# Designing a nanobody against a clostridial DUF1284 protein

The target is a DUF1284 domain-containing protein from Clostridium sp., and the sequence used may represent just one domain. Its binding site combines loop and helical surfaces, and the binder is a 118-residue nanobody (VHH).

Target sequence: IHMIKLRPHHIMCLKFFKGVGYSDEFTKNMAQIHSTLVNGDEVISLVNGDDNICSKCPSLKNGICDSEENVSLLDRGALEALSIKTGHEYRYNDLASHRDKVLDKALHGKICSTCQWYKEGVCRL

Starting nanobody: QVQLVQSGGGLVQAGGSLRLSCAASVRIDDILAMGWYRQAPGKQRELVADIFRSGIIDYADSGKGRFTISRDNAKNTVYLQMNRLKPEDTAVYYCHALVVLRGLEEAWGQGTQVTVSS

Co-folded model of the target and the binder:
């Protein structure tokens, strides 16, 4: 059984996904993952580095995103804010419920302030 | 480079309505999101509404229930219908578009004044 892998800040991105992205292939992949997670009862693996959403990103080369320094910073923020750990498995719906209970505008900014999607207002509470 | 040309706006009494228009220089289907921001004197620019290429719409709380964003792909135009206007809605309204070139990039319209008198 192949478990969906998610890097930590993608927990935030899935909440705010608006059906658009960096390319049509990226967007289709993220939409499929989003639908699977929202409509199912999936257990995910929380990972360091590239994940199943990254696998179709046009900026991913040999497992490295062209903005990896920035996205690693976002991951660290998400880990701290949500009190979760890479290398662990989580039921996505429990993780999403926890995120939604603790998330306010201040915490959202603390996690995502350097993300261009956040800065442009795509991801807002 | 995307250019956005706004029309509409003006002076209206409280309770009235206005429709803002924003025409894009490219097909609206090629833009990831279009929408409206506003800036009142002495305040920061804030989101009013976005419509995404996917059809998802995001409204700020201040105008939710009173404002409606829509698009006409044939005219490459996005509209903001503003009903039951309040003096608090007085601001310069800016059309905004989000595109992907080398990353996320934005374009802004020239701005239009909306003034709601009591």
């Amino acid at each position: 059984i192949h478990m969906i892998k998610l890097r930590p800040h993608h927990i935030m991105c899935l909440k705010f996904f608006k059906g658009v992205g960096y390319s049509d292939e990226f967007t289709k992949n993220m939409a499929q993952i989003h639908s699977t997670l929202v409509n199912g009862d999936e257990v995910i693996s929380l990972v360091n580095g590239d994940d199943n959403i990254c696998s179709k990103c046009p900026s991913l080369k040999n497992g490295i995103c062209d903005s990896e320094e920035n996205v690693s910073l976002l991951d660290r923020g998400a880990l701290e804010a949500l009190s979760i750990k890479t290398g662990h498995e989580y039921r996505y719906n429990d993780l999403a419920s926890h995120r939604d209970k603790v998330l306010d505008k201040a915490l959202h900014g603390k996690i995502c302030s350097t993300c261009q999607w956040y800065k442009e207002g795509v991801c807002r509470l | 480079q995307v250019q956005l040309v706004q029309s509409g706006g003006g002076l209206v009494q409280a309770g009235g309505s206005l429709r803002l228009s924003c025409a894009a220089s490219v097909r609206i289907d090629d833009i990831l999101a279009m929408g409206w921001y506003r800036q009142a004197p002495g305040k920061q620019r804030e989101l009013v509404a976005d419509i995404f290429r996917s059809g998802i719409i995001d409204y700020a709380d201040s105008g939710k229930g009173r404002f409606t964003i829509s698009r006409d792909n044939a005219k490459n135009t996005v509209y903001l219908q503003m009903n039951r206007l309040k003096p608090e809605d007085t601001a310069v309204y800016y059309c905004h578009a989000l595109v992907v070139l080398r990353g996320l990039e934005e374009a802004w319209g020239q701005g239009t004044q909306v003034t709601v008198s009591s």

On the target, the site comprises Lys18, Gly19, Val20, Gly21, Tyr22, Val122 and Arg124 in loops, along with Asp24, Gln116, Trp117 and Glu120 in helices. Numbering is sequential along each chain and follows no antibody scheme.

All structures and binding outcomes here are computed, not measured. Each round mutates the baseline, meaning the best design so far, and is compared with it.

## 1. Leu32 to Val

Changing Leu32 to Val in the nanobody's CDR1 is computed to be favorable. Valine keeps the leucine's hydrophobic contacts with target Val20 and Trp117, while the binder's Val100 now meets target Tyr22. The shorter side chain may let the neighboring loops settle closer to the target. Val32 enters the baseline.

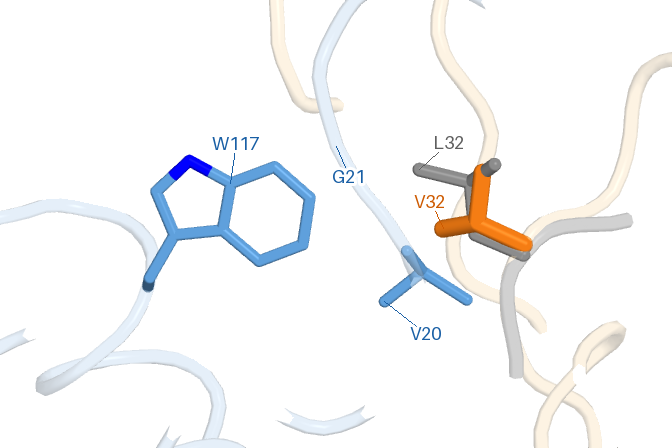
Leu32 to Val beside target Val20, Gly21 and Trp117, with the old side chain in gray, the new one in orange and target residues in blue. In every panel, a dashed line is a polar contact in that particular model; only those that persist from model to model count as bonds in the text.

## 2. Leu104 to Arg

The CDR3 mutation Leu104 to Arg ranks far worse. Leucine lies against target Gln116, Trp117 and Glu120, whereas the arginine variant cannot be placed on the target reliably. Despite the nearby acid, a long, charged side chain probably suits this spot less than a compact hydrophobic one. Leu104 stays.

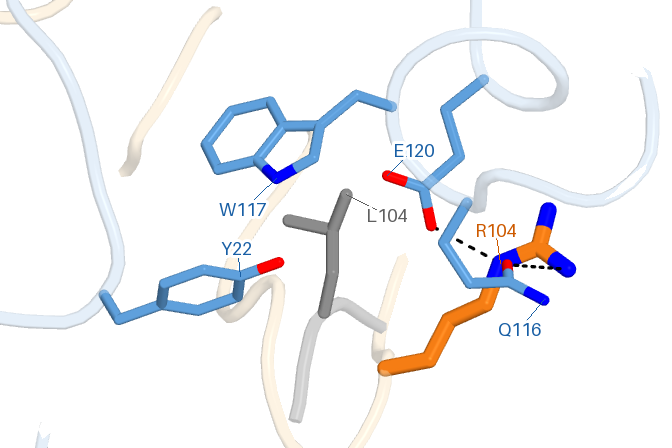
Leu104 to Arg, shown with target Tyr22, Gln116, Trp117 and Glu120.

## 3. Phe52 to Tyr and Leu98 to Phe

Together, Phe52 to Tyr in CDR2 and Leu98 to Phe in CDR3 come out far behind in the prediction. In the baseline, Phe52 rests among target Lys18, Val20 and Val122, and Leu98 touches target Glu120. The variant has no dependable binding arrangement. Both mutations add bulk and might crowd the interface, but this round cannot separate their effects. Neither is kept.

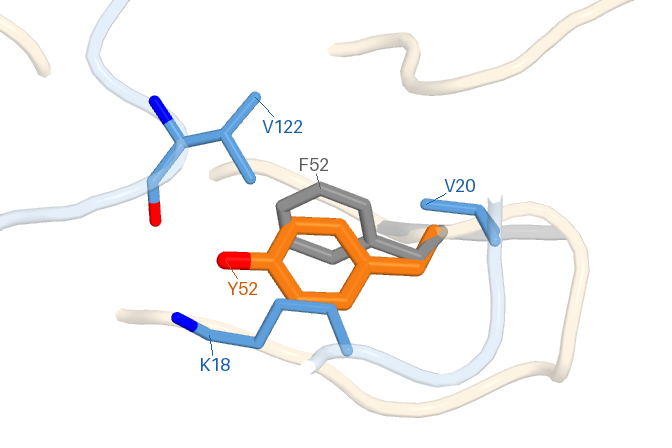
Phe52 to Tyr near target Lys18, Val20 and Val122, with the variant superimposed on the earlier design's pose.

## 4. Asp58 to Glu and Glu106 to Arg

Combining Asp58 to Glu in CDR2 with Glu106 to Arg in CDR3 is predicted to strengthen binding greatly. Asp58 forms a salt bridge with target Arg124. The longer glutamate keeps it and also reaches target Lys18, both lying against it and pairing with its charge.

At position 106, the original glutamate sits close to target Glu120, an acid beside an acid. Arginine turns that encounter into a salt bridge and adds a hydrogen bond to the Glu120 backbone. Better charge matching is the likely explanation, though each mutation's share is unknown. Both carry forward.

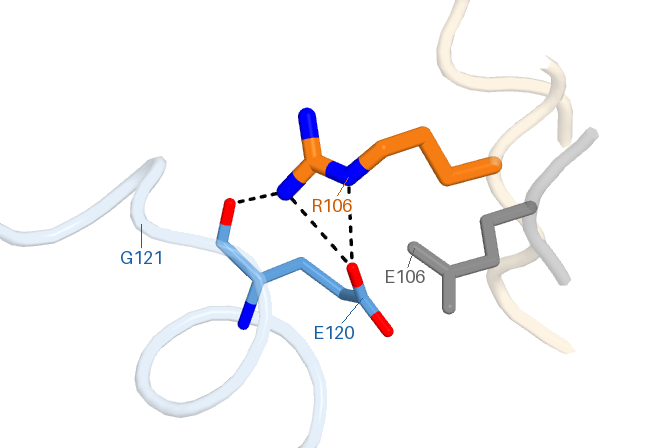
Glu106 to Arg next to target Glu120 and Gly121.

## 5. Glu58 to Gln and Leu104 to Ser

The pair Glu58 to Gln and Leu104 to Ser is computed to be strongly unfavorable. Neutral glutamine gives up the salt bridges to target Lys18 and Arg124, though it still touches Arg124 and hydrogen bonds to the target's Gly121 backbone. Ser104 stays against target Gln116 and Glu120 and hydrogen bonds to the latter, but loses leucine's contact with Trp117 and its backbone hydrogen bond to Gln116.

The binder's Asp50 also loses its salt bridge to Arg124. The new hydrogen bonds apparently cannot replace the lost charge pairing and hydrophobic contact, and the baseline stands.

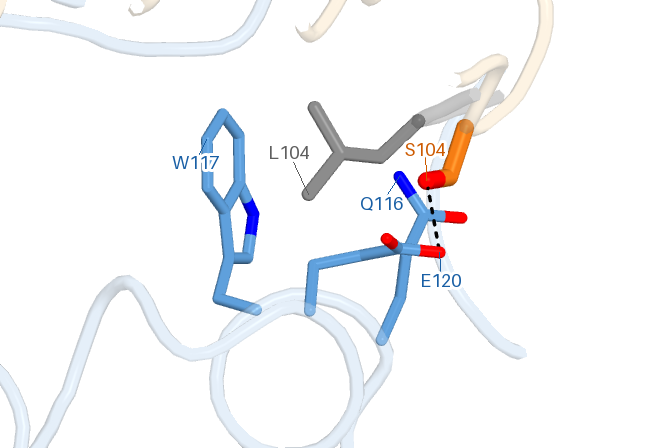
Leu104 to Ser alongside target Gln116, Trp117 and Glu120.

## 6. Leu98 to Phe

On its own, Leu98 to Phe ranks worse. The ring keeps leucine's contact with target Glu120 and extends to Val122, so lost contacts do not explain the result. A rigid aromatic group may simply fit this space less comfortably. Leucine is retained.

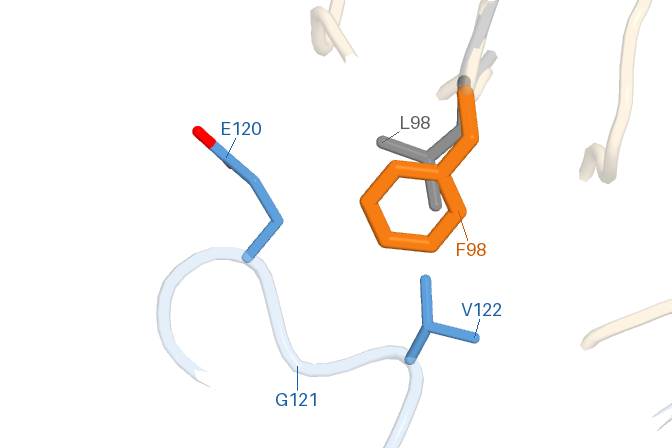
Leu98 to Phe with target Glu120, Gly121 and Val122.

## 7. His96 to Arg

His96 to Arg, at the base of CDR3, comes out ahead in the prediction. Histidine makes no consistent contact with the target, while the longer arginine hydrogen bonds to the backbone of target Glu120. The binder's Arg106 loses its own bond to that backbone, and Arg96 lies near the similarly charged target Arg124.

Given that trade, the contacts only partly explain the gain, although extra positive charge near Glu120 may help. Arg96 joins the baseline.

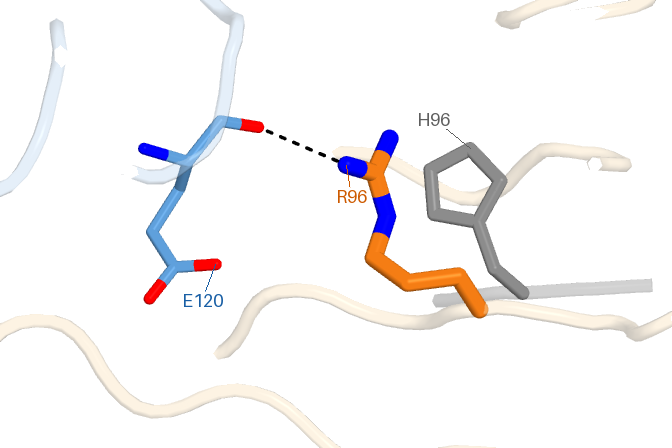
His96 to Arg near target Glu120.

## 8. Arg53 to Phe

In CDR2, Arg53 to Phe is predicted to weaken binding. Arginine forms a salt bridge with target Asp24, whereas phenylalanine only grazes target Val20. So little hydrophobic contact seems a poor exchange for a charge pair, and Arg53 remains.

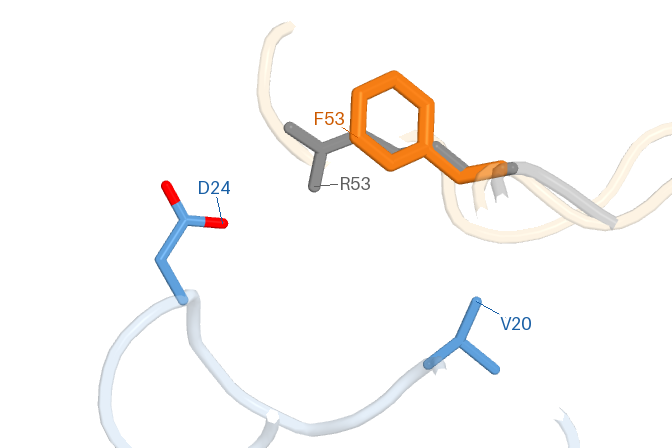
Arg53 to Phe, with target Val20 and Asp24.

## 9. Leu98 to Val

The Leu98 to Val mutation is computed to be unfavorable. Valine still touches target Glu120, and the binder's Asp50 gains packing against target Arg124. However, Arg96 loses its hydrogen bond to the Glu120 backbone, and Val100 parts from target Trp117. With both a larger and a smaller residue falling short, leucine's shape may be what positions this part of CDR3. The mutation is dropped.

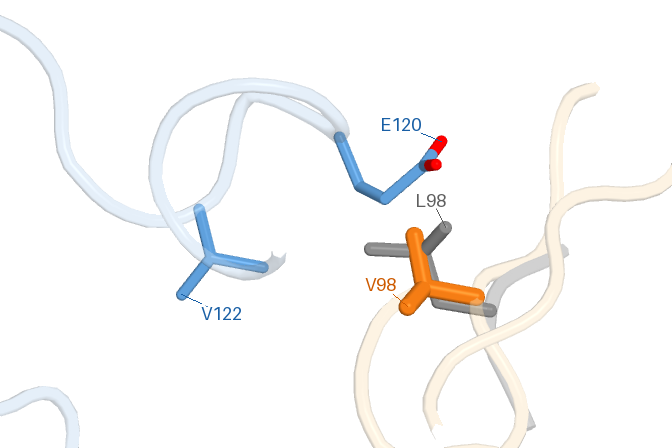
Leu98 to Val beside target Glu120 and Val122.

## 10. Ile56 to Leu

Ile56 to Leu in CDR2 is predicted to be neutral. Either isomer rests against target Lys18, suggesting that this contact is tolerant of where the side chain branches. The binder's Arg96 is no longer close to target Arg124, but this brings no evident gain. The baseline keeps Ile56.

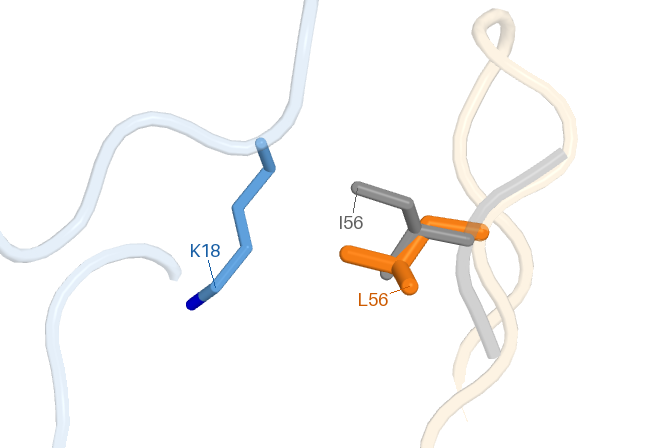
Ile56 to Leu against target Lys18.

## 11. Ser54 to Glu

Mutating Ser54 to Glu in CDR2 is predicted to be highly deleterious. Serine hydrogen bonds to the backbone of target Lys18 and sits against Gly19. Glutamate retains only the Gly19 contact, and the binder's Val32 comes away from target Trp117.

A small hydroxyl side chain can approach the target's main chain closely, while a longer, charged one probably disturbs that fit. Glutamate makes no salt bridge with Lys18 to compensate. Ser54 is kept.

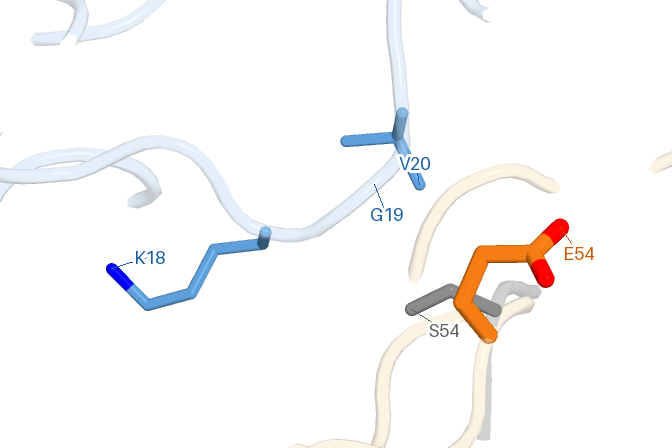
Ser54 to Glu by target Lys18, Gly19 and Val20.

## 12. Val100 to Glu

Val100 to Glu in CDR3 comes out behind in the prediction. Valine contacts the target's aromatic Tyr22 and Trp117, but glutamate meets only Tyr22. The hydrogen bond from binder Arg96 to the target's Glu120 backbone also disappears. This aromatic surface likely prefers a nonpolar partner to a carboxylate, and valine stays.

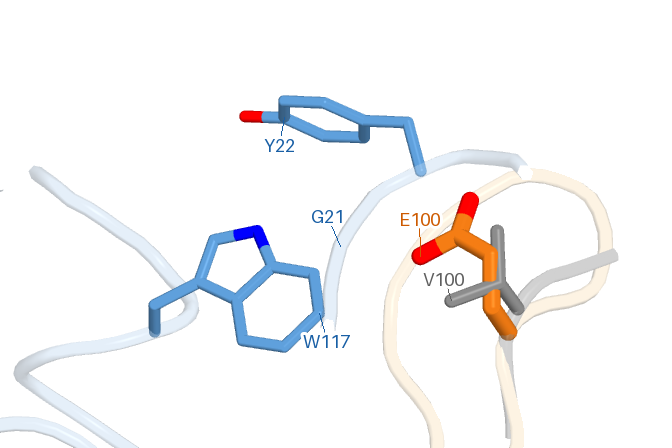
Val100 to Glu among target Gly21, Tyr22 and Trp117.

## 13. Asp50 to Gln

With Asp50 to Gln in CDR2, the design ranks about the same. The salt bridge to target Arg124 gives way to a hydrogen bond with the target's Gly121 backbone. Meanwhile, binder Arg96 leaves the vicinity of Arg124 and forms a salt bridge with target Glu120. These gains and losses may cancel, and the baseline is unchanged.

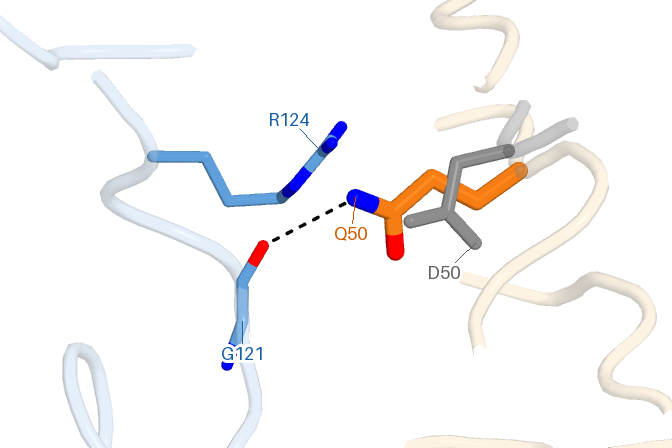
Asp50 to Gln near target Gly121 and Arg124.

## 14. Asp50 to Val

Asp50 to Val is predicted to be neutral. Valine gives up the salt bridge to target Arg124 and makes no lasting target contact. Again, binder Arg96 pairs with target Glu120 and is no longer near Arg124. That shared rearrangement may offset the loss in both variants, and it suggests the Gln50 hydrogen bond adds little. Asp50 remains, although it appears replaceable.

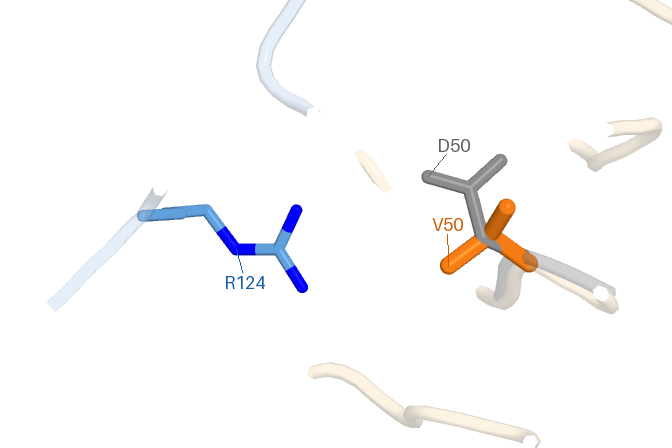
Asp50 to Val beside target Arg124.

## 15. Glu58 to Tyr

The design carrying Glu58 to Tyr ranks worse. Tyrosine lies against target Arg124, but cannot reproduce glutamate's salt bridges to that residue and Lys18. Binder Arg96 also loses its hydrogen bond to the target's Glu120 backbone. Because position 58 changes alone here, the result supports a preference for an acid between these basic residues. Glu58 is retained.

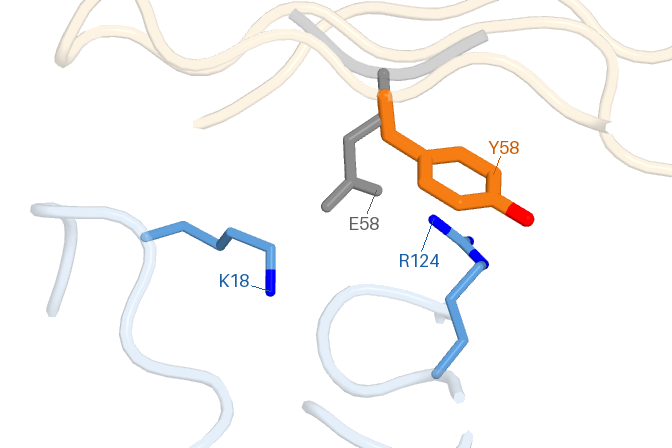
Glu58 to Tyr with target Lys18 and Arg124.

## 16. Phe52 to Trp

Phe52 to Trp is predicted to weaken binding sharply. Tryptophan touches target Lys18, Val20 and Val122 just as phenylalanine does, but the binder's Val32 loses contact with target Trp117. The larger ring system may hold the neighboring surfaces apart even while keeping its own partners. Phenylalanine stays in the baseline.

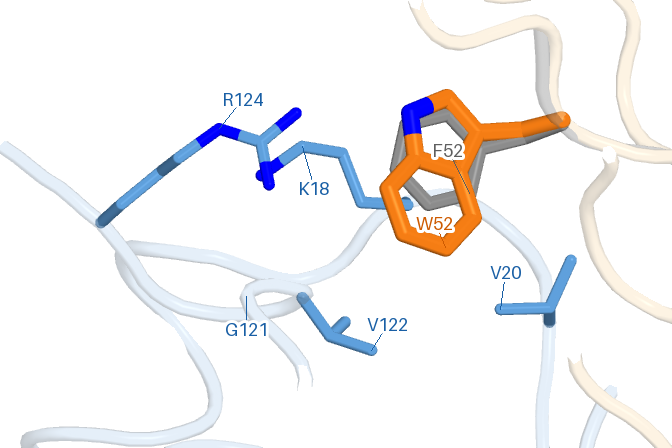
Phe52 to Trp amid target Lys18, Val20, Gly121, Val122 and Arg124.

## 17. Leu98 to Ser

Leu98 to Ser comes out far behind in the prediction. Leucine leans on target Glu120, whereas the small, polar serine has no persistent contact with the target. It probably leaves unfilled a space that phenylalanine and valine occupy imperfectly and leucine fits best. The mutation is not adopted.

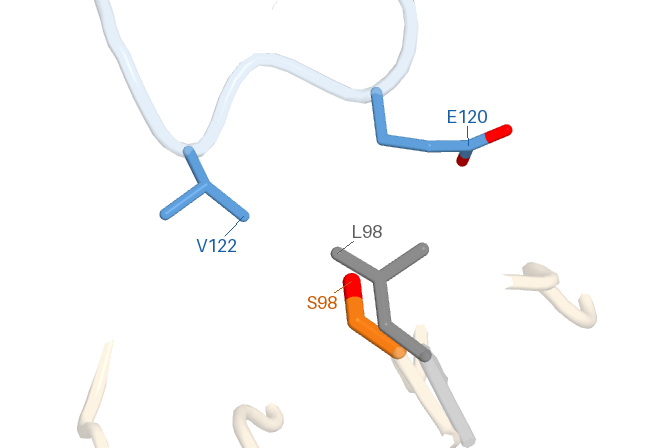
Leu98 to Ser near target Glu120 and Val122.

## 18. Phe52 to Leu and Leu104 to Pro

Made together, Phe52 to Leu and Leu104 to Pro are computed to be strongly unfavorable. Leu52 keeps target Lys18 and Val20 but no longer reaches Val122. Pro104 still touches target Gln116, Trp117 and Glu120, though proline restricts the backbone and could strain CDR3. Either mutation or both may be responsible, and neither carries forward.

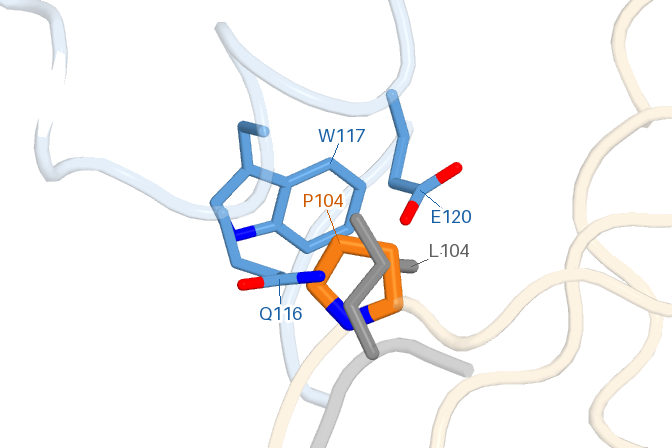
Leu104 to Pro against target Gln116, Trp117 and Glu120.

## The resulting design

The best design overall is the baseline established in round 7, carrying Leu32 to Val, Asp58 to Glu, His96 to Arg and Glu106 to Arg. It ranks far better than the starting nanobody, and its interface is modelled with confidence. The framework also takes part, with Tyr37 hydrogen bonding to target Arg124 and Leu47 resting against the same residue.

Final nanobody: QVQLVQSGGGLVQAGGSLRLSCAASVRIDDIVAMGWYRQAPGKQRELVADIFRSGIIEYADSGKGRFTISRDNAKNTVYLQMNRLKPEDTAVYYCRALVVLRGLERAWGQGTQVTVSS

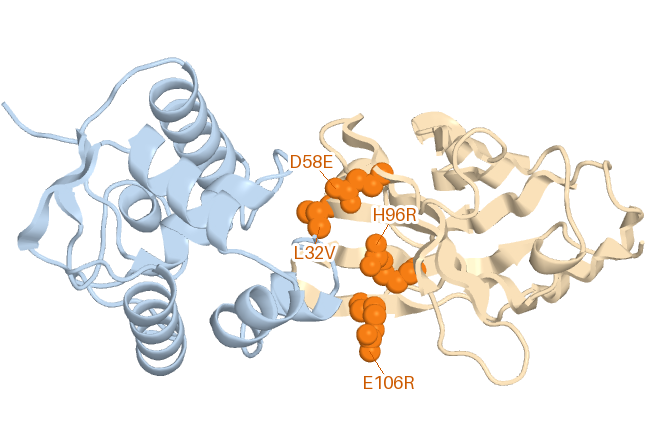
The whole final complex, with the target in pale blue, the binder in pale orange and side chains that differ from the start as orange spheres.

## What this target wants from a binder

The predictions favor closely fitted hydrophobic side chains. On the binder, these are Phe52 against target Lys18, Val20 and Val122, Val32 against Val20 and Trp117, and Val100 against Tyr22 and Trp117. Leu98 and Leu104 cover the helical patch around target Glu120. Size and shape seem to matter as much as hydrophobicity, since larger rings can keep or add contacts and still rank worse.

They also favor complementary charges: binder Glu58 between target Lys18 and Arg124, Arg53 opposite Asp24, and Arg96 and Arg106 near Glu120, although Arg106 is only tested alongside Glu58. A small hydrogen-bonding serine suits position 54, beside the target's Lys18 backbone. Binder positions 50 and 56 tolerate the substitutions tried.

On the binder, the predictions argue against tryptophan at 52, a larger or smaller residue at 98, glutamate at 54 or 100, and arginine at 104. They likewise disfavor trading the salt bridges at 53 or 58 for an aromatic ring.